The starting design is a nanobody that sits against a largely helical face of an HPt domain-containing protein from Bacteroidota.

Target sequence: MDIKWNTSLLDLKNLIGISRGDPDQILKYLEQFQKLIPPRLAQLQQGLGKKDREMIRKIVHQMSPQLQFFGIEGIGTTITRLEFEYETLPMEELEDLVKHLIINLESALLEIVRIIRTYFK

Starting nanobody: EVQLVESGGGLVQPGGSLRLSCTASGMIFGINSMGWYRQAPGNQRELAATIKSDGTAYYADSVKGRFTISRDKNTVYLQMNSLKPEDTAVYYCHLFGLGEDLLPEEYWGQGTQVTVSS

A model of the two together, with the target as the first chain:
Amino acid sequence: MDIKWNTSLLDLKNLIGISRGDPDQILKYLEQFQKLIPPRLAQLQQGLGKKDREMIRKIVHQMSPQLQFFGIEGIGTTITRLEFEYETLPMEELEDLVKHLIINLESALLEIVRIIRTYFK
Amino acid sequence: EVQLVESGGGLVQPGGSLRLSCTASGMIFGINSMGWYRQAPGNQRELAATIKSDGTAYYADSVKGRFTISRDKNTVYLQMNSLKPEDTAVYYCHLFGLGEDLLPEEYWGQGTQVTVSS
Repeated sequence: MDIKWNTSLLDLKNLIGISRGDPDQILKYLEQFQKLIPPRLAQLQQGLGKKDREMIRKIVHQMSPQLQFFGIEGIGTTITRLEFEYETLPMEELEDLVKHLIINLESALLEIVRIIRTYFK
Repeated sequence: EVQLVESGGGLVQPGGSLRLSCTASGMIFGINSMGWYRQAPGNQRELAATIKSDGTAYYADSVKGRFTISRDKNTVYLQMNSLKPEDTAVYYCHLFGLGEDLLPEEYWGQGTQVTVSS
């Protein structure tokens, strides 16, 4: 199936490739990712509020392969810096990176919801 | 299942060079990063170098400027130059990636010995 839903926020080629274009499998992965994002946003907000560098790094590390698979654009450097520089970054800069990640995840979630509604429901 | 096959370790004099390689085989749904951790006797395993799928690399402070990590698809390389006795350790290939269920998974090699001694 040749589906053209790539957006500036998401590069879906990995998801489509793994699914071999099967719409039922594509929807399954989209719904899985949709369910993964809100708990991670809550955890990031909690880490940000507590200024907890270790909590933030742990959450980001766990998410990194999922975010890469789903092709969320513009966050690769943010993820890497939070994973490896979390102890040494000035707190203000760490918080800015976390806020940048949160904004991109919220935007990706909205786009996933829109894709599901438009093409599958 | 994923298997990691390492090569390139050995005995070398201080100031010498070695190149490690590690190839991942099996069904891999997404590689987030590959790299090496090392463990000297009596110590905890520590990161030496890692490289993300987009080419971004990170190095421990103790190896910066001497080690270079690179990746070609499912194979990762560690070029180790200007080796010091304190680099003596077992080097473990590490792969962090994504399983079929979209959950993160880690894989480790068996380890390859690097010994730097005169």

Numbering is sequential along each chain and follows no antibody scheme. CDR1 meets target I18, S64, P65 and Q68. In CDR2, K52 forms a salt bridge with target E83, while T50 and Y58 join framework L47 around target F84. CDR3 lays F96, L98 and L102 across target H61, P65 and F69. All structures and effects on binding described here are computed predictions, not laboratory measurements. Each step mutates the best nanobody so far, called the template.

Step 1 introduces F29L and N32D, and predicted affinity is higher. L29 still rests on target I18. D32 keeps hydrogen bonds to target S64 and Q68, but loses one to the S64 backbone and brings a like charge near E83. Binder K52 gains contact with target F84. These mixed changes do not clearly explain the gain. Both mutations enter the template.

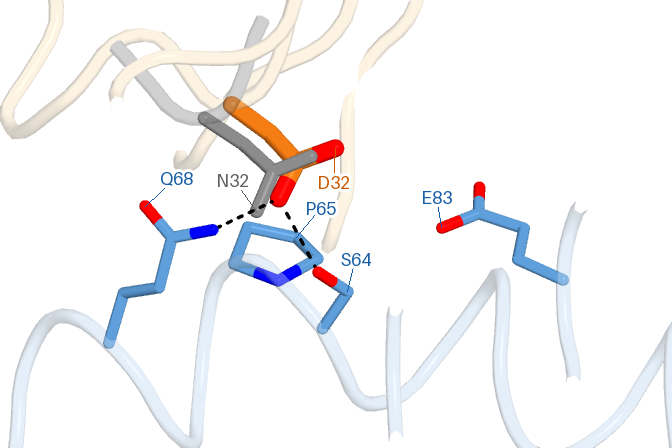
N32D beside target S64, P65, Q68 and E83, with the old side chain gray, the new one orange and target residues blue. Here and below, any dashes link polar atoms that lie close in one sampled model; the text follows the consensus of the predictions, so the two can differ.

Step 2, F96R, is predicted to be harmless but no improvement. Arginine covers target H61 and P65 as the ring does and adds a hydrogen bond to the H61 backbone, suggesting that this site does not require an aromatic group. The template keeps F96.

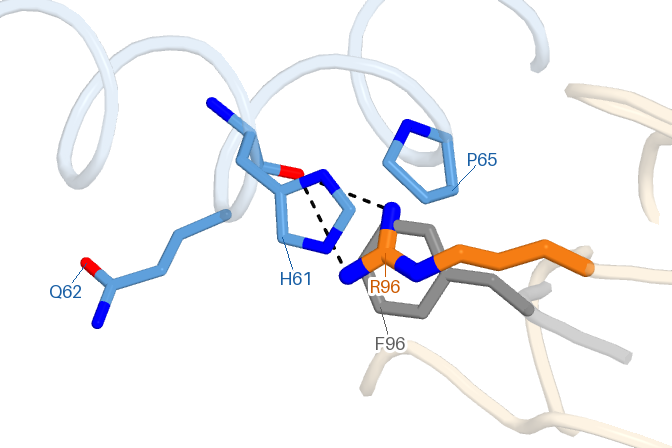
F96R beside target H61, Q62 and P65.

Step 3 combines L29I, K52H and G97M, giving what is expected to be a far weaker binder. The variant cannot be placed reliably, so no new contacts explain the loss. Histidine may miss the links of K52 to target S64 and E83, or methionine may crowd target P65. None is kept.

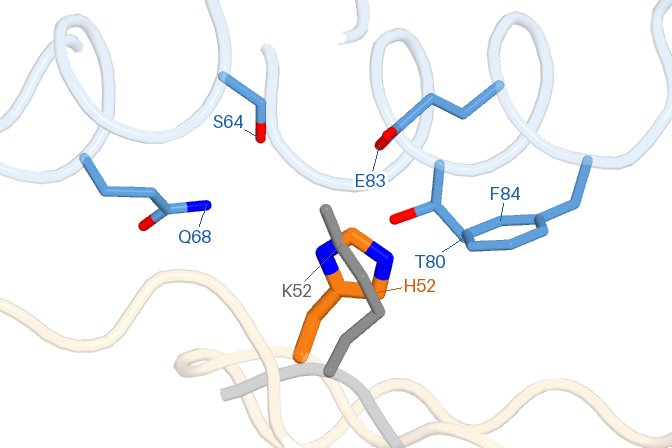
K52H with target S64, E83 and F84.

With D32V, S53E and D54Q in step 4, the modelled interaction gets much weaker. V32 touches target P65, but its nonpolar side chain cannot keep the hydrogen bonds to S64 and Q68. Binder positions 52 and 53 also lose their bonds to that pair. This thinner polar network plausibly accounts for the loss, and the template stands.

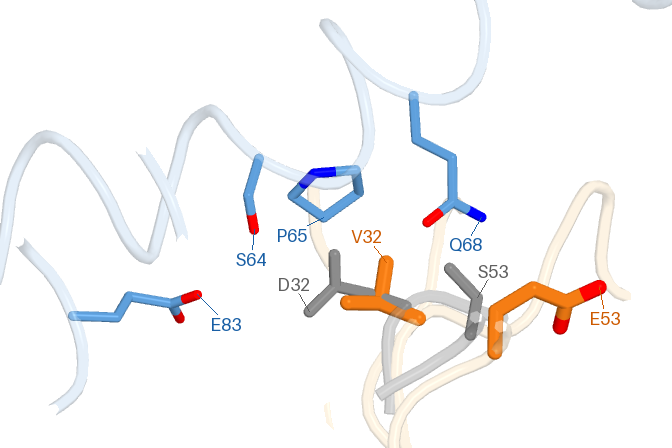
D32V and S53E near target S64, P65 and Q68.

In step 5, the combination of D32N, K52S and F96R is computed to be unfavorable. N32 preserves the hydrogen bonds of D32, and R96 behaves as in step 2. The likeliest cost is the short S52, which gives up the contacts of lysine with target S64, E83 and F84. The set is dropped.

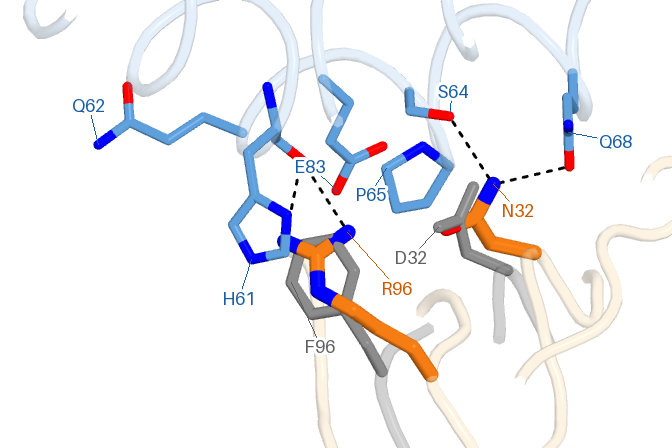
D32N and F96R among target H61, S64, P65 and Q68.

Step 6 makes K52A and D54A, and predicted affinity is lower. Position 54 has no lasting contact either way, whereas A52 abandons target S64, E83 and F84. This again suggests that position 52 needs reach. Neither alanine is retained.

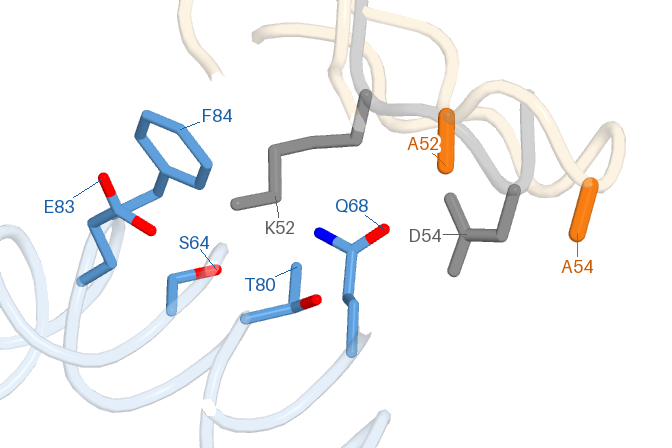
K52A and D54A with target S64, T80, E83 and F84.

Step 7, E100P, leaves the modelled interaction about as strong as before. Neither residue consistently touches the target from this CDR3 position, which probably explains the tolerance. E100 stays.

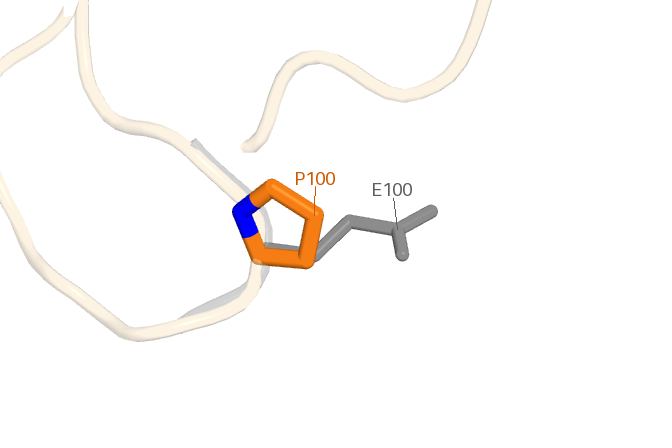
E100P, with no target residue near enough to draw.

Step 8, K52R, is predicted to be helpful. Arginine keeps the hydrogen bond to target S64 and trades the E83 salt bridge and F84 contact for packing against G76 and I79. Elsewhere, binder L47 meets target F84 and binder D32 is no longer close to target E83, although binder S53 loses its bond to target Q68. The longer, broader side chain appears to fit this helical surface better. R52 joins the template.

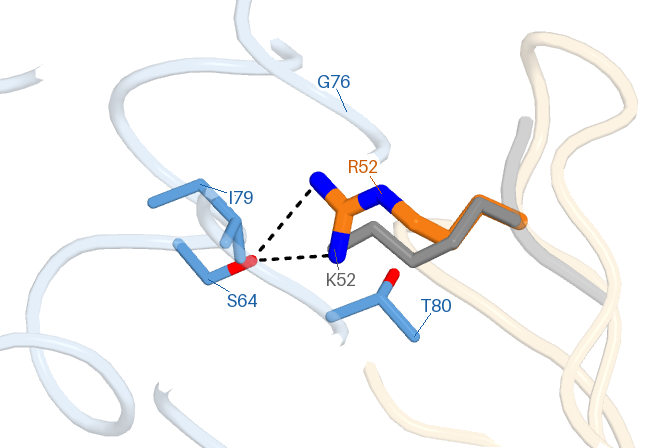
K52R near target S64, G76, I79 and T80, with the old binder overlaid on the new pose.

After Y58F in step 9, predicted affinity is essentially unchanged. Both rings lie against target T80, F84 and E85, so the hydroxyl seems dispensable. The template retains Y58.

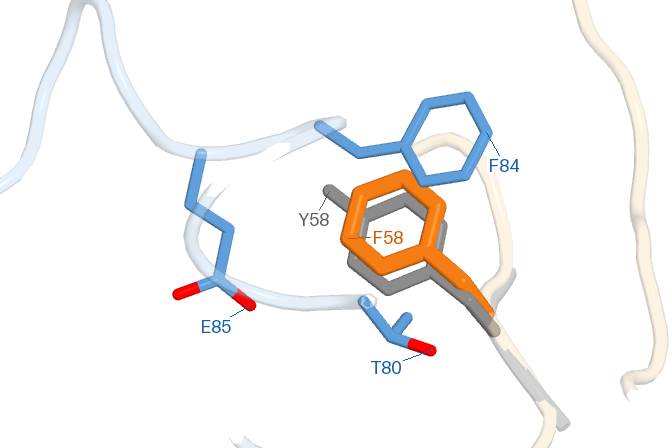
Y58F beside target T80, F84 and E85.

Step 10 brings together I31A, L102V and E106A, a set predicted to be very harmful. V102 keeps the backbone hydrogen bond to target Q66 but no longer reaches target Y29, Q32 and F69. A106 loses a hydrogen bond to target H61, while position 31 stays marginal. Either CDR3 loss could matter, and all three mutations are discarded.

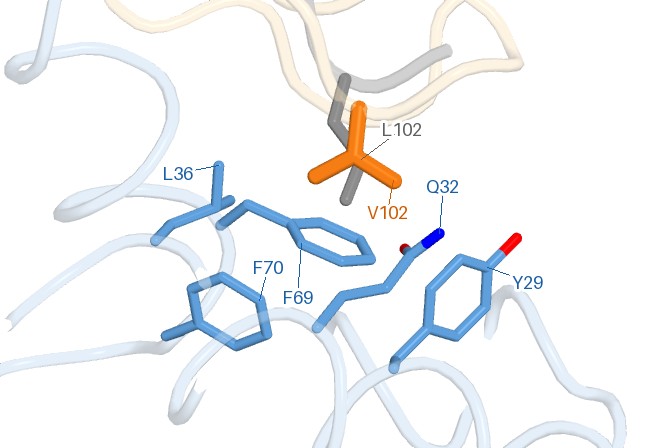
L102V with target Y29, Q32, F69 and F70.

Step 11 pairs F96R with L98V, and the result is expected to be a stronger binder. R96 preserves packing on target H61 and P65, adding hydrogen bonds to H61 and S64 and a salt bridge to E83. The smaller V98 still covers target P65, Q66 and F69. F96R alone is neutral in step 2, so the gain may depend on V98 or on K52R having freed target E83. Both mutations are carried forward.

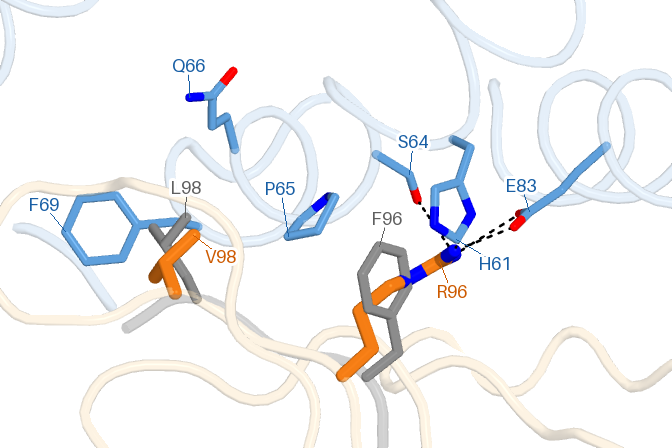
F96R and L98V among target H61, S64, P65, F69 and E83.

For S53N, Y58L and R96D in step 12, predicted affinity is far lower. No dependable arrangement of the complex emerges, leaving the cause uncertain. Aspartate could repel target E83 where arginine attracts it, and leucine removes a ring from beside target F84. The template is unchanged.

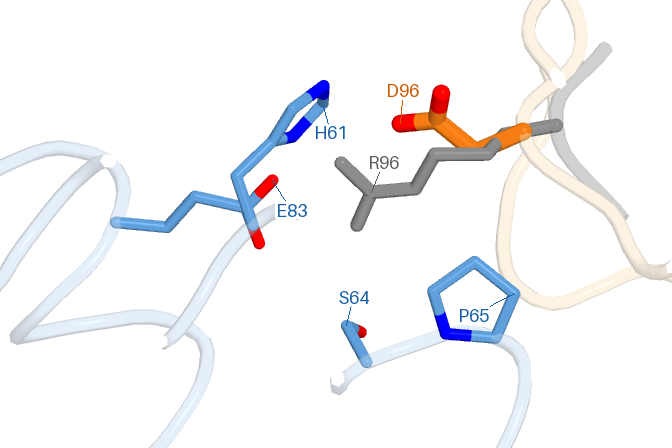
R96D with target H61, S64, P65 and E83.

Step 13, D32L with R96Y, is computed to be strongly unfavorable. L32 loses the hydrogen bond to target S64 and only grazes Q68. Y96 holds on to target H61 and P65 but not S64 or E83. The missing polar links are a likely cause, though the two effects cannot be separated. Neither mutation is kept.

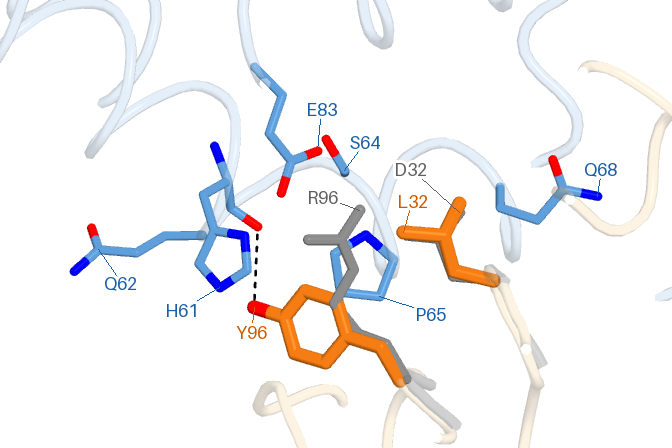
R96Y and D32L near target H61, S64, Q68 and E83.

In step 14, with L29F, I31V and D32N, the modelled interaction gets stronger. F29 covers target I18 and F69, as leucine does. V31 packs against target N14 and Q68 and hydrogen-bonds to N14 through its own backbone, while N32 withdraws from target S64 and P65. Binder S33 and the S53 backbone gain bonds to target Q68, although binder R52 and R96 each lose a hydrogen bond. CDR1 seems to settle differently, with no single mutation clearly responsible. The template takes all three.

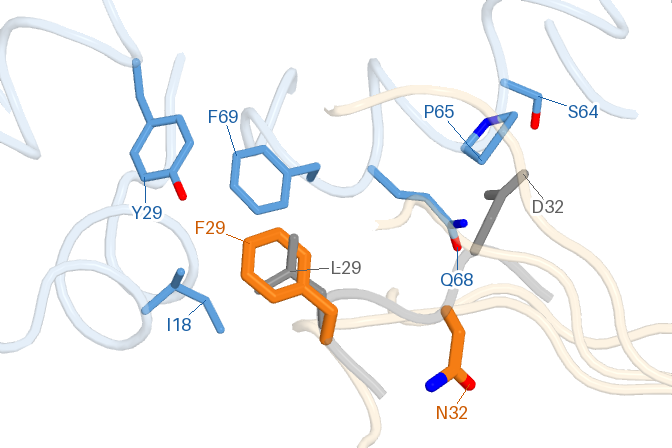
L29F and D32N with target I18, S64, Q68 and F69.

Step 15 applies T50L, Y58G and R96K, and this variant is expected to be a weaker binder. L50 still touches target F84, and K96 keeps the bonds to target H61 while forming a salt bridge to E83. Glycine, however, loses most of the packing of Y58 on target T80, F84 and E85, which is the probable cost. Binder V31 also loses its bond to target N14. The set is rejected.

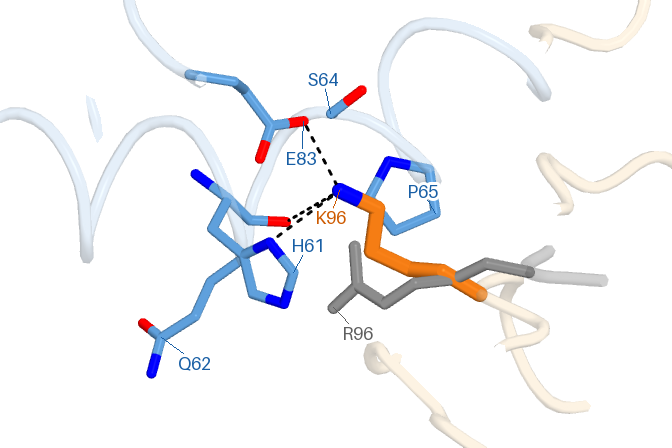
R96K beside target H61, P65 and E83.

Step 16 tests S53K and D54P, which together are predicted to be very harmful. K53 finds a salt bridge with target E73 but gives up the hydrogen bonds to Q68, and binder V31 comes away from target N14 and Q68. P54 makes no lasting contact and may constrain CDR2. The new charge pair apparently cannot compensate, and the template stands.

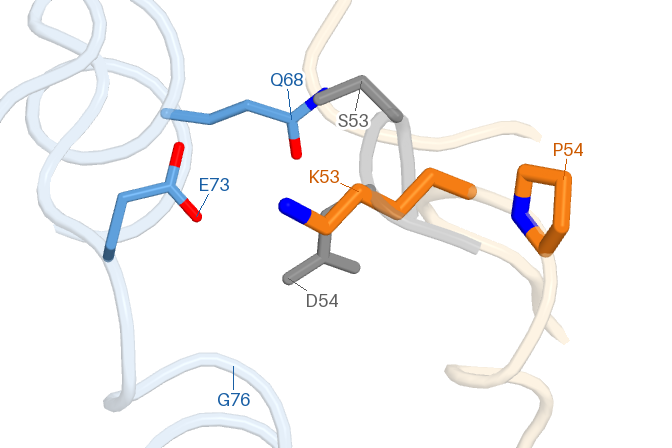
S53K and D54P near target Q68, E73 and G76.

With G30Y, V31H and S53N in step 17, the modelled interaction gets much weaker. Y30 makes broad new contact with target N14, I18, Q68 and F69. Yet H31 disengages, and binder positions 33 and 53 lose their hydrogen bonds to target Q68. The added bulk may displace better-fitting neighbors. These mutations are not adopted.

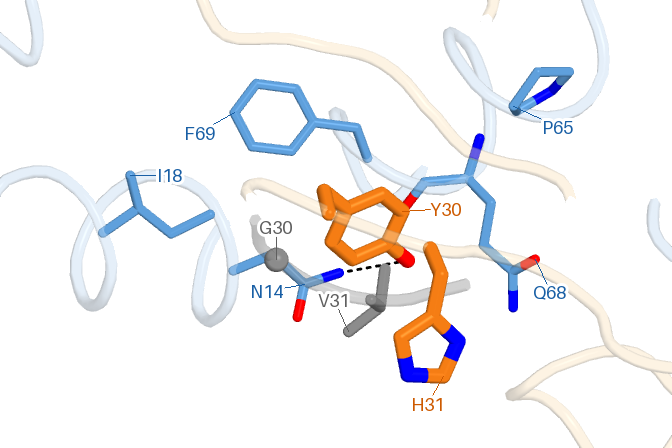
G30Y and V31H among target N14, I18, Q68 and F69.

The best design overall is the template from step 14, whose predicted affinity is far higher than that of the start. Because positions 29 and 32 revert, its net mutations are I31V, K52R, F96R and L98V.

Final nanobody: EVQLVESGGGLVQPGGSLRLSCTASGMIFGVNSMGWYRQAPGNQRELAATIRSDGTAYYADSVKGRFTISRDKNTVYLQMNSLKPEDTAVYYCHLRGVGEDLLPEEYWGQGTQVTVSS

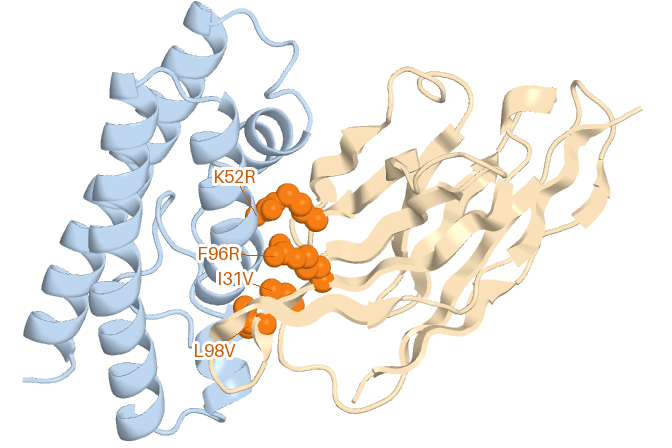
The final complex, with the target pale blue, the binder pale orange and side chains that differ from the start as orange spheres.

Against this target, the predictions favor a polar center flanked by hydrophobic packing. In the center, they favor arginine at binder position 52 to reach target S64, G76 and I79, arginine at 96 (alongside V98) over target H61 and P65, and small hydrogen-bonding residues at 33 and 53 for target Q68. On the flanks, they favor binder F29 on target I18, V31 on target N14, an aromatic ring at 58 on target F84, and leucine at 102 against target Y29 and F69. Binder position 100 tolerates proline.

The changes to avoid are inferred from combined mutations: shorter side chains at binder positions 52 and 102, loss of the ring at 58, an acid at 96, hydrophobic residues at 32 and larger residues at 53. An added salt bridge or bulky contact is not predicted to pay when the established hydrogen bonds and packing are lost with it.